Researcher: The target is recQ-mediated genome instability protein 2-like, from Haliotis.

Target sequence: MNILDLPSTKLLVSDLQHCVKSPDVINPNVKSVNWEMKVLGRKKLFGCVWVQGLVVQKTENGDEIVLDDGTGTVRIVGCDKVPPACPRVKPGQYVMVIGVMTAGGPEPTVRGIKIQDLSGCMIAESMWMLEVIDCADT

Starting minibinder: NSNLTEEEKEVKVKASRLAFKIRRQKYKGEISEDDVKELKSYIEYFEKRGFERSVEVYRIMLKKV

The two are predicted to dock like this:
């Protein structure tokens, strides 16, 4: 079973800063590092994250980008290995990233598994904060 | 939750759209003080109604402006 077969959790970058590795298991049939955080005093457990934001920085060789979603910045690594997105991603574009957290705290890091350019979809960008906020109730 | 009034739903959408507008203004270096004041009014609305997650998120965003 692949990590991508698990549902991804919609999070804001500020949420990633408060995530810690968890010993708990979402699906015992999937070998993955699970993460947890508190939302409204409740523990949420997740393995795969879904973040969206503006690309504000890109490394020269295209292996890393930095996203800003208005609540902070997150570093996305492994971009050169994600087909077909990496060479086309530029600062100013709005992107979706599905990936696995590799670090929490003040400098959160996500290893990208899927990256998609959403720069033509104003509804996706304008509704993102509401979508994440509403998911906190589930 | 599922018991939101139509007004509450409308304000939630307006706040998300306004936050998007302000984030784009920040990227361009042209932040509208009127838009910031409007978002603050939505935060007060959410606070009075106990929408804690909305308050948390939009306050964090305004700190970055």
């Amino acid at each position: 079973m692949n990590i991508l077969d698990l549902p991804s959790t919609k999070l804001l970058v500020s949420d990633l800063q408060h995530c810690v590795k968890s010993p708990d298991v979402i699906n015992p049939n999937v070998k993955s590092v699970n993460w947890e955080m508190k939302v409204l005093g409740r523990k949420k457990l997740f393995g795969c994250v879904w973040v969206q934001g503006l690309v504000v920085q890109k490394t020269e060789n295209g292996d890393e980008i930095v996203l800003d979603d208005g609540t902070g910045t997150v570093r996305i690594v492994g971009c050169d290995k994600v087909p077909p997105a990496c060479p086309r991603v530029k600062p100013g574009q709005y992107v979706m990233v599905i990936g696995v957290m590799t670090a929490g705290g003040p400098e959160p890091t996500v290893r990208g598994i899927k990256i998609q350019d959403l720069s033509g979809c104003m509804i996706a960008e304008s509704m993102w904060m509401l979508e994440v906020i509403d998911c906190a109730d589930t | 939750n599922s018991n939101l009034t139509e007004e509450e739903k409308e304000v939630k959408v307006k706040a998300s759209r306004l936050a998007f507008k302000i984030r784009r203004q920040k990227y361009k270096g042209e932040i509208s003080e009127d838009d910031v004041k409007e978002l603050k009014s939505y935060i007060e609305y959410f606070e009075k109604r106990g929408f804690e997650r909305s308050v948390e998120v939009y306050r964090i965003m305004l700190k970055k402006v």

Modeller: None of these binders has been made or tested; their structures and binding effects are all predictions.

Researcher: Does the binder mutation F20A enhance affinity over the starting design?

Modeller: Yes, predicted affinity is enhanced. In helix 1, phenylalanine lies against target M122, E125 and S126, whereas alanine keeps only E125. Binder V57 also gains target M129. The ring may be too bulky for the binder to settle well. This design becomes the template for further mutations.

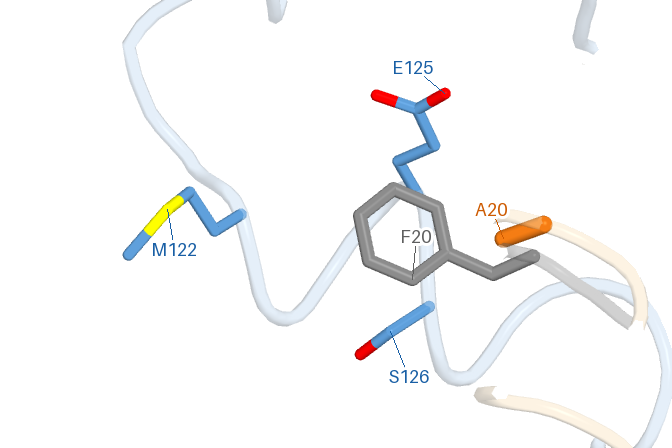
F20A beside target M122, E125 and S126, with the old side chain gray, the new one orange and target residues blue. Each close-up shows one of several predicted models, with close polar atoms joined by dashes; the text goes by what most predictions agree on, which may be fewer bonds.

Researcher: Does V13F/S16I bind better or worse than the template?

Modeller: Far worse; predicted binding drops sharply. In helix 1, position 13 loses target M127 and only grazes S126 and L130. Isoleucine at 16 touches target S126, M129 and L130, but serine's hydrogen bonds to the S126 and L130 backbone disappear. Losing that hydroxyl may be costly, although neither mutation is tried alone.

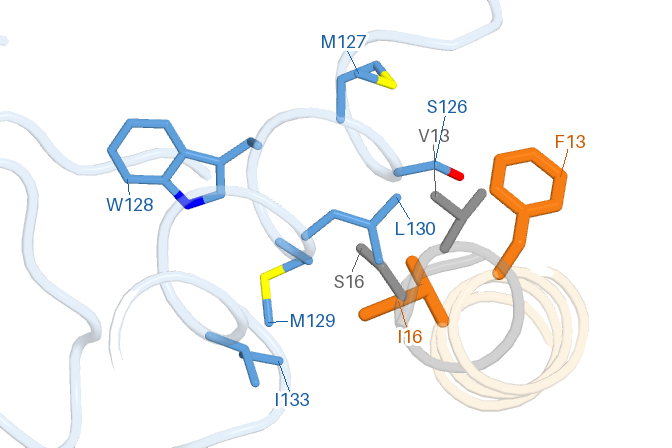
V13F/S16I with target S126, M127, M129 and L130.

Researcher: Could V57T/Y58R give the binder a tighter hold?

Modeller: No, the modelled hold is looser. In helix 3, threonine keeps valine's contacts with target L12, M129 and I133, while arginine at 58 keeps M129 but loses I133. Both mutations bring polarity to a hydrophobic patch, a plausible reason for the decline.

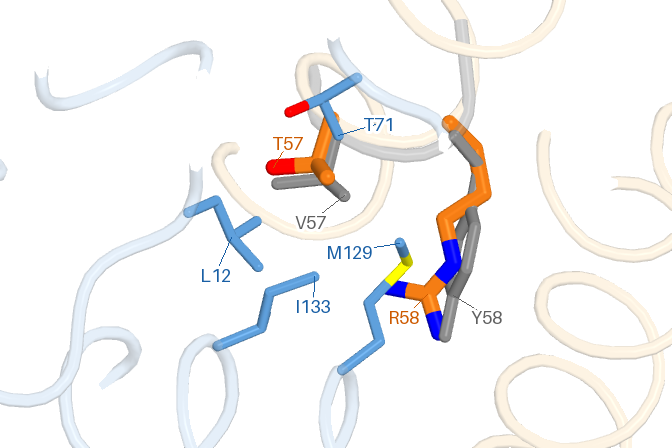
V57T/Y58R with target L12, M129 and I133.

Researcher: Does V13L weaken the interaction?

Modeller: No, the predicted interaction is essentially unaffected. Leucine rests against target M127 as valine does, so either aliphatic side chain seems to serve. The template keeps valine.

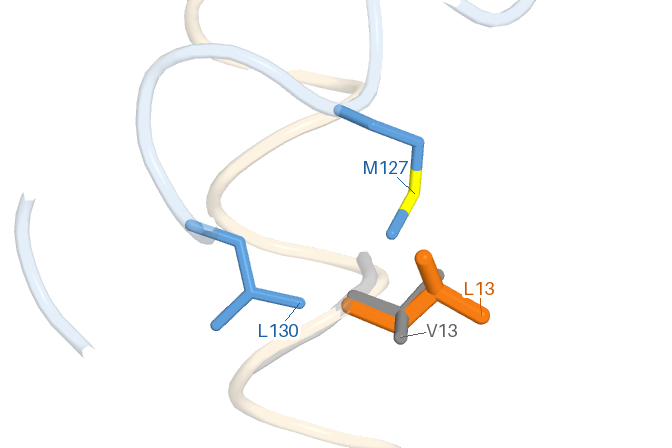
V13L with target M127 and L130.

Researcher: How would you characterise the impact of E52D on the bound state?

Modeller: The computed bound state is unaltered. This helix 3 glutamate only brushes target L40, and the shorter aspartate has no lasting contact, so there seems little to lose.

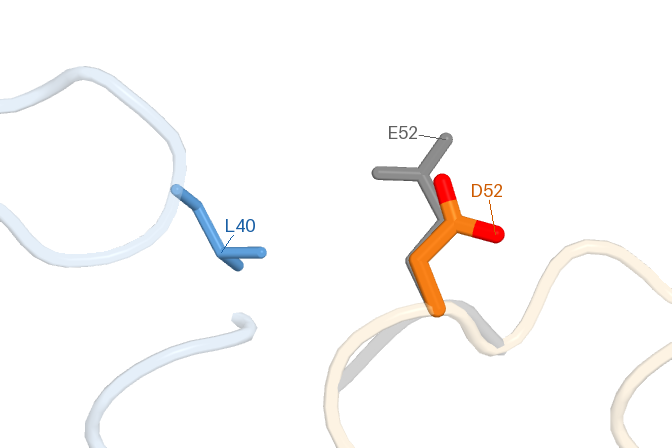
E52D with target L40.

Researcher: Does R17H/R53K show enhanced affinity over the template?

Modeller: No, predicted affinity is comparable. In helix 1, position 17 goes from skimming target S126 to resting against it, with a hydrogen bond between their backbones. In helix 3, lysine at 53 loses target V39 and L40 but retains I133, A136 and the D15 salt bridge, which either positive side chain can supply.

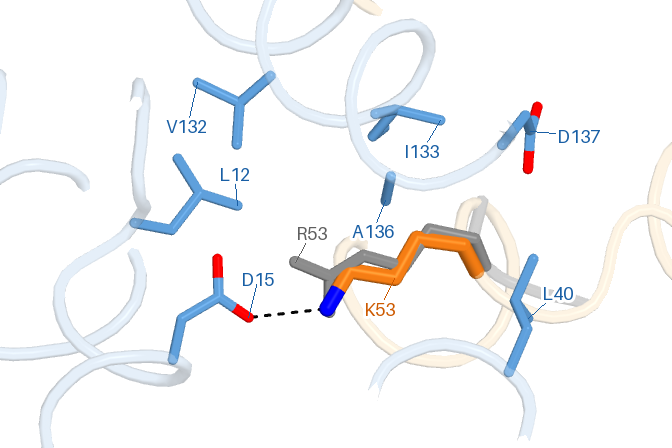
R53K with target D15, L40, I133 and A136.

Researcher: If I order Y27F/M61E, should I expect better or worse binding?

Modeller: Worse; predicted binding drops. In helix 1, position 27 loses its hydrogen bond to the target G92 backbone and trades L54 for P91. In helix 3, glutamate at 61 keeps target G70 but loses M129. Binder R23 also loses its salt bridge to target E125. A charge beside the target's methionine may be unfavorable, but the mutations' effects cannot be separated.

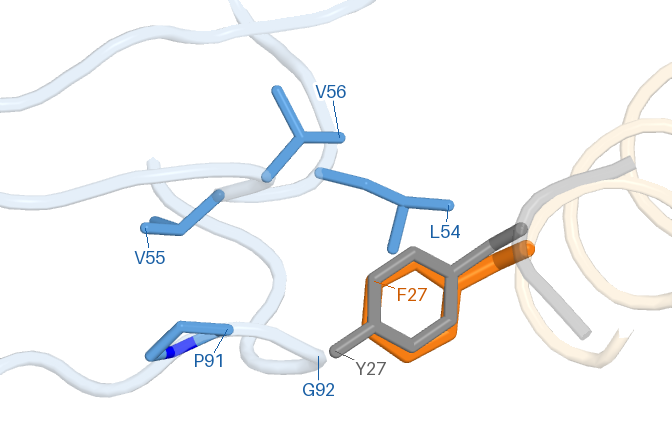
Y27F with target L54, V56, P91 and G92.

Researcher: Could N1F tighten the hold?

Modeller: No, a looser hold is predicted. The binder's terminal asparagine just reaches target D137, and phenylalanine makes similarly faint contact with T138. Binder R53 loses target L40, but these small changes don't clearly explain the result.

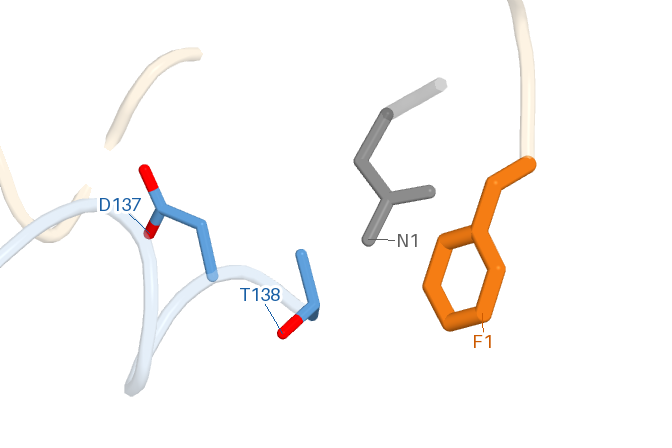
N1F with target D137 and T138, the old binder overlaid on the new pose.

Researcher: Does I60T weaken the interaction?

Modeller: No, the modelled interaction is essentially unchanged. This helix 3 position keeps target T71 and gives up S14, while binder V57 loses target M129. The target's serine and threonine are small and polar, which may be why threonine is tolerated here.

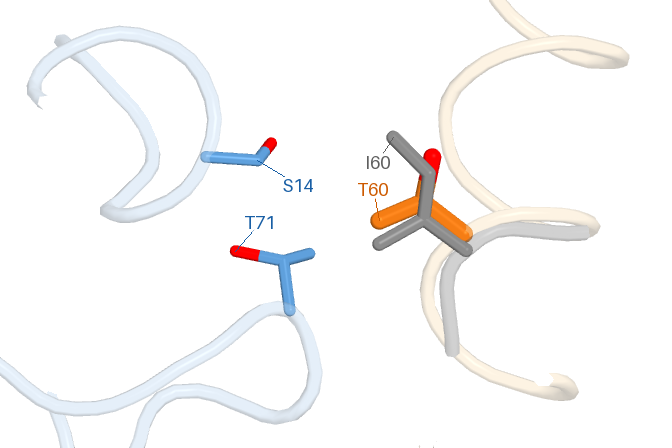
I60T with target S14 and T71.

Researcher: What does R23F/E52K do to the bound state?

Modeller: Its predicted stability is about the same. In helix 1, phenylalanine at 23 keeps target L54, D69 and G70 and adds D68, but gives up Y94 and the E125 salt bridge. Binder R24 and Y27 lose their hydrogen bonds to target G92, and the tyrosine bonds to target D68 instead. Position 52 still only brushes target L40. Gains and losses may cancel.

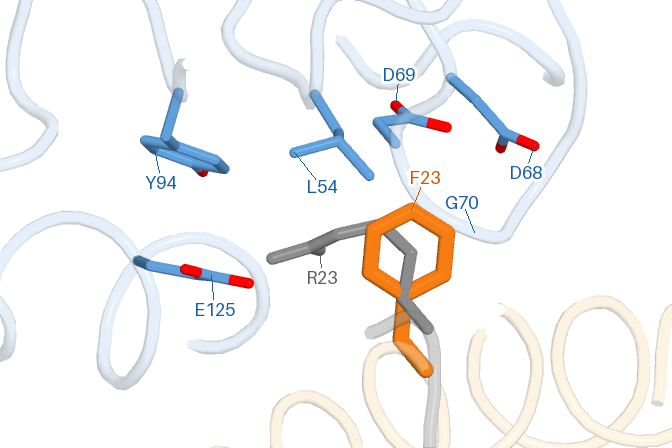
R23F with target L54, D68, D69, G70, Y94 and E125.

Researcher: Does A20L/R23L enhance affinity?

Modeller: No, computed affinity is comparable. Leucine at 20 adds target Y94 and S126 to alanine's E125 contact. Leucine at 23 behaves like the phenylalanine, losing the salt bridge, with the same shifts at binder R24 and Y27. Position 20 can evidently accept more than alanine, at least in this pairing.

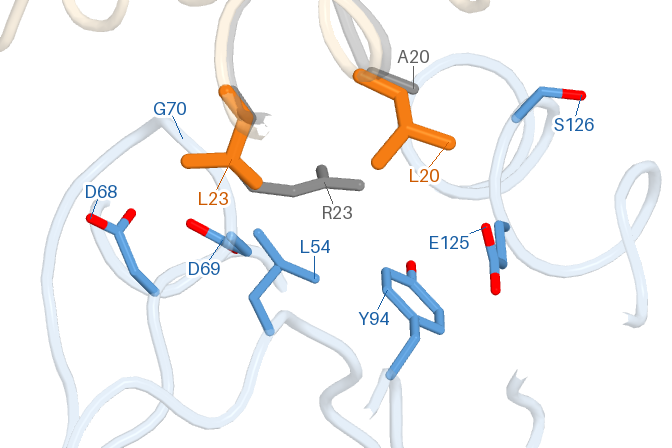
A20L/R23L with target L54, D68, Y94, E125 and S126.

Researcher: Is N1L better or worse than the template?

Modeller: Worse; binding is expected to drop. Leucine replaces a glancing contact with target D137 by leaning on D134, and binder R53 again loses target L40. A hydrophobic terminus may suit this acidic stretch poorly, which would also fit N1F. The template still carries only F20A.

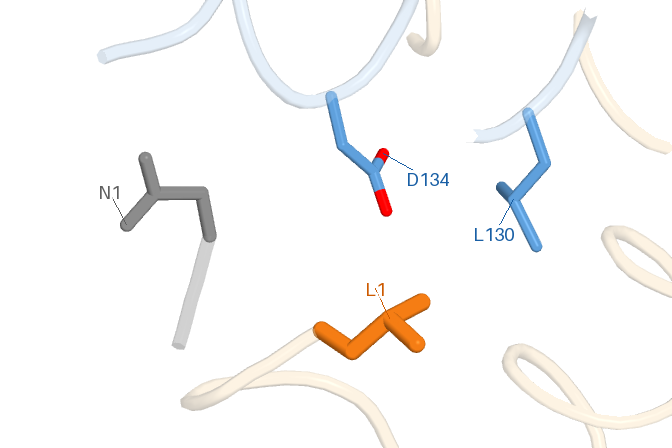
N1L with target L130 and D134, the old binder overlaid on the new pose.

Researcher: Could R23N/M61V give a tighter hold?

Modeller: Yes, the predicted hold is tighter. Asparagine at 23 gives up arginine's salt bridge and broad reach, keeping target G70 and forming a hydrogen bond to the D68 backbone. Valine at 61 loses target G70 but, unlike glutamate, maintains hydrophobic contact with M129.

Elsewhere, binder R17 gains a backbone hydrogen bond with target S126, and binder A19 and R24 settle against target M129 and E125, respectively. Binder R53 and V57 lose target L40 and M129. The shorter side chains may let helix 1 seat better, though neither earns the credit alone. This design becomes the template.

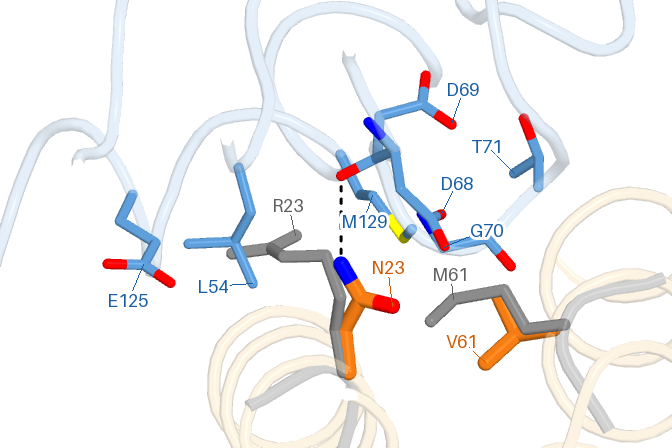
R23N/M61V with target D68, G70, E125 and M129.

Researcher: Does Y27Q weaken the interaction?

Modeller: No, the predicted interaction is essentially unaffected. Glutamine keeps target V56, loses L54 and G92, and hydrogen-bonds to D68. Binder R24 also loses its bond to target G92. The new polar contact may compensate, so an aromatic ring seems optional here.

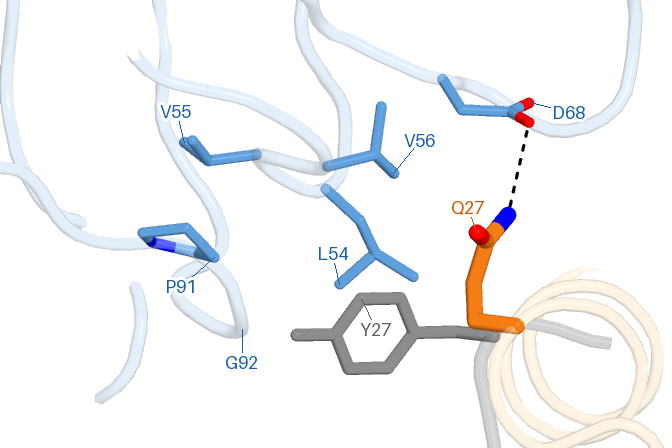
Y27Q with target L54, V56, D68 and G92.

Researcher: How does N1T/K12W affect the bound state?

Modeller: Its modelled stability is unaltered. Threonine at 1 meets target D134 and D137 while keeping the terminus polar. In helix 1, tryptophan at 12 retains target L130 and exchanges lysine's D134 salt bridge for contact with I133, perhaps an even trade. Binder Y27 switches its hydrogen bond from target G92 to D68, and binder R24 loses its bond to that glycine.

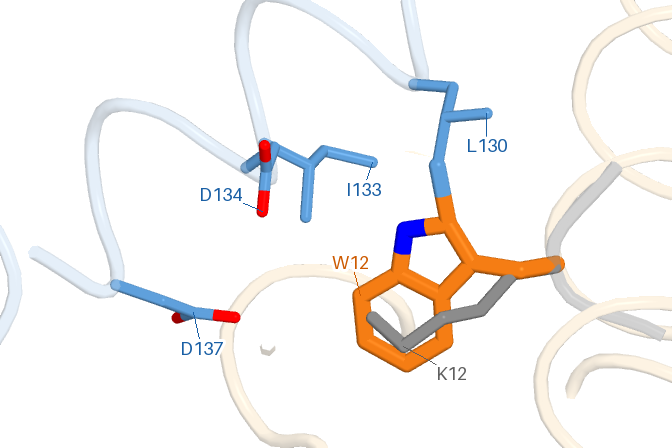
K12W with target L130, I133 and D134.

Researcher: Does R17T/V57W show enhanced affinity over the template?

Modeller: No, predicted affinity is diminished. Threonine at 17 preserves the contact and backbone bond with target S126. Tryptophan at 57 keeps target L12 and I133 and adds S14 and D15, while binder R53 gains a salt bridge to target D137. However, binder A19 loses target M129, and binder Y27 shifts from target G92 to D68. The large ring may disturb the binder's seating, though it is not tried alone.

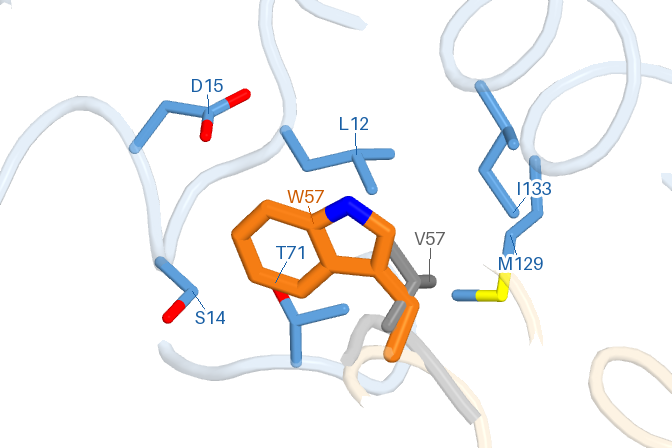
V57W with target L12, S14, D15, M129 and I133.

Researcher: Which design is best overall?

Modeller: F20A/R23N/M61V, which is predicted to bind far better than the starting design and has a confidently modelled interface.

Final sequence: NSNLTEEEKEVKVKASRLAAKINRQKYKGEISEDDVKELKSYIEYFEKRGFERSVEVYRIVLKKV

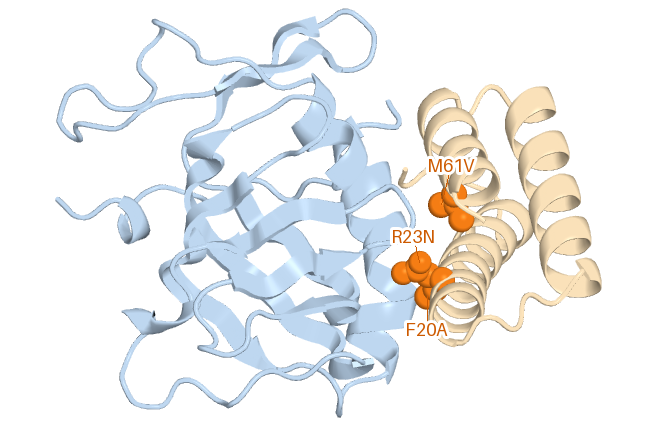
The final complex, with the target pale blue, the binder pale orange and the side chains changed by F20A/R23N/M61V as orange spheres.

Researcher: What does this target want from a binder?

Modeller: The predictions favor hydrogen bonds to the target's backbone alongside hydrophobic cover for its L12, M127, M129, L130 and I133.

On binder helix 1, that means serine at 16 for target S126 and L130, valine or leucine at 13, and alanine rather than phenylalanine at 20. Asparagine at 23 bonds to target D68 and is favored together with valine at 61. Tyrosine or glutamine can supply a hydrogen bond at 27. On helix 3, binder V57, Y58 and V61 cover the hydrophobic patch.

Binder K12, R24, K26 and R53 pair with target D134, E125, D68 and D15, respectively, although the salt bridge from 12 appears replaceable. Binder positions 52 and 60 tolerate the changes tried.

The predictions disfavor a large hydrophobic residue at binder position 1. On the less certain evidence of paired mutations, they also disfavor extra bulk at 13 and 16 together, polarity or a large ring at 57, and charge at 58 or 61.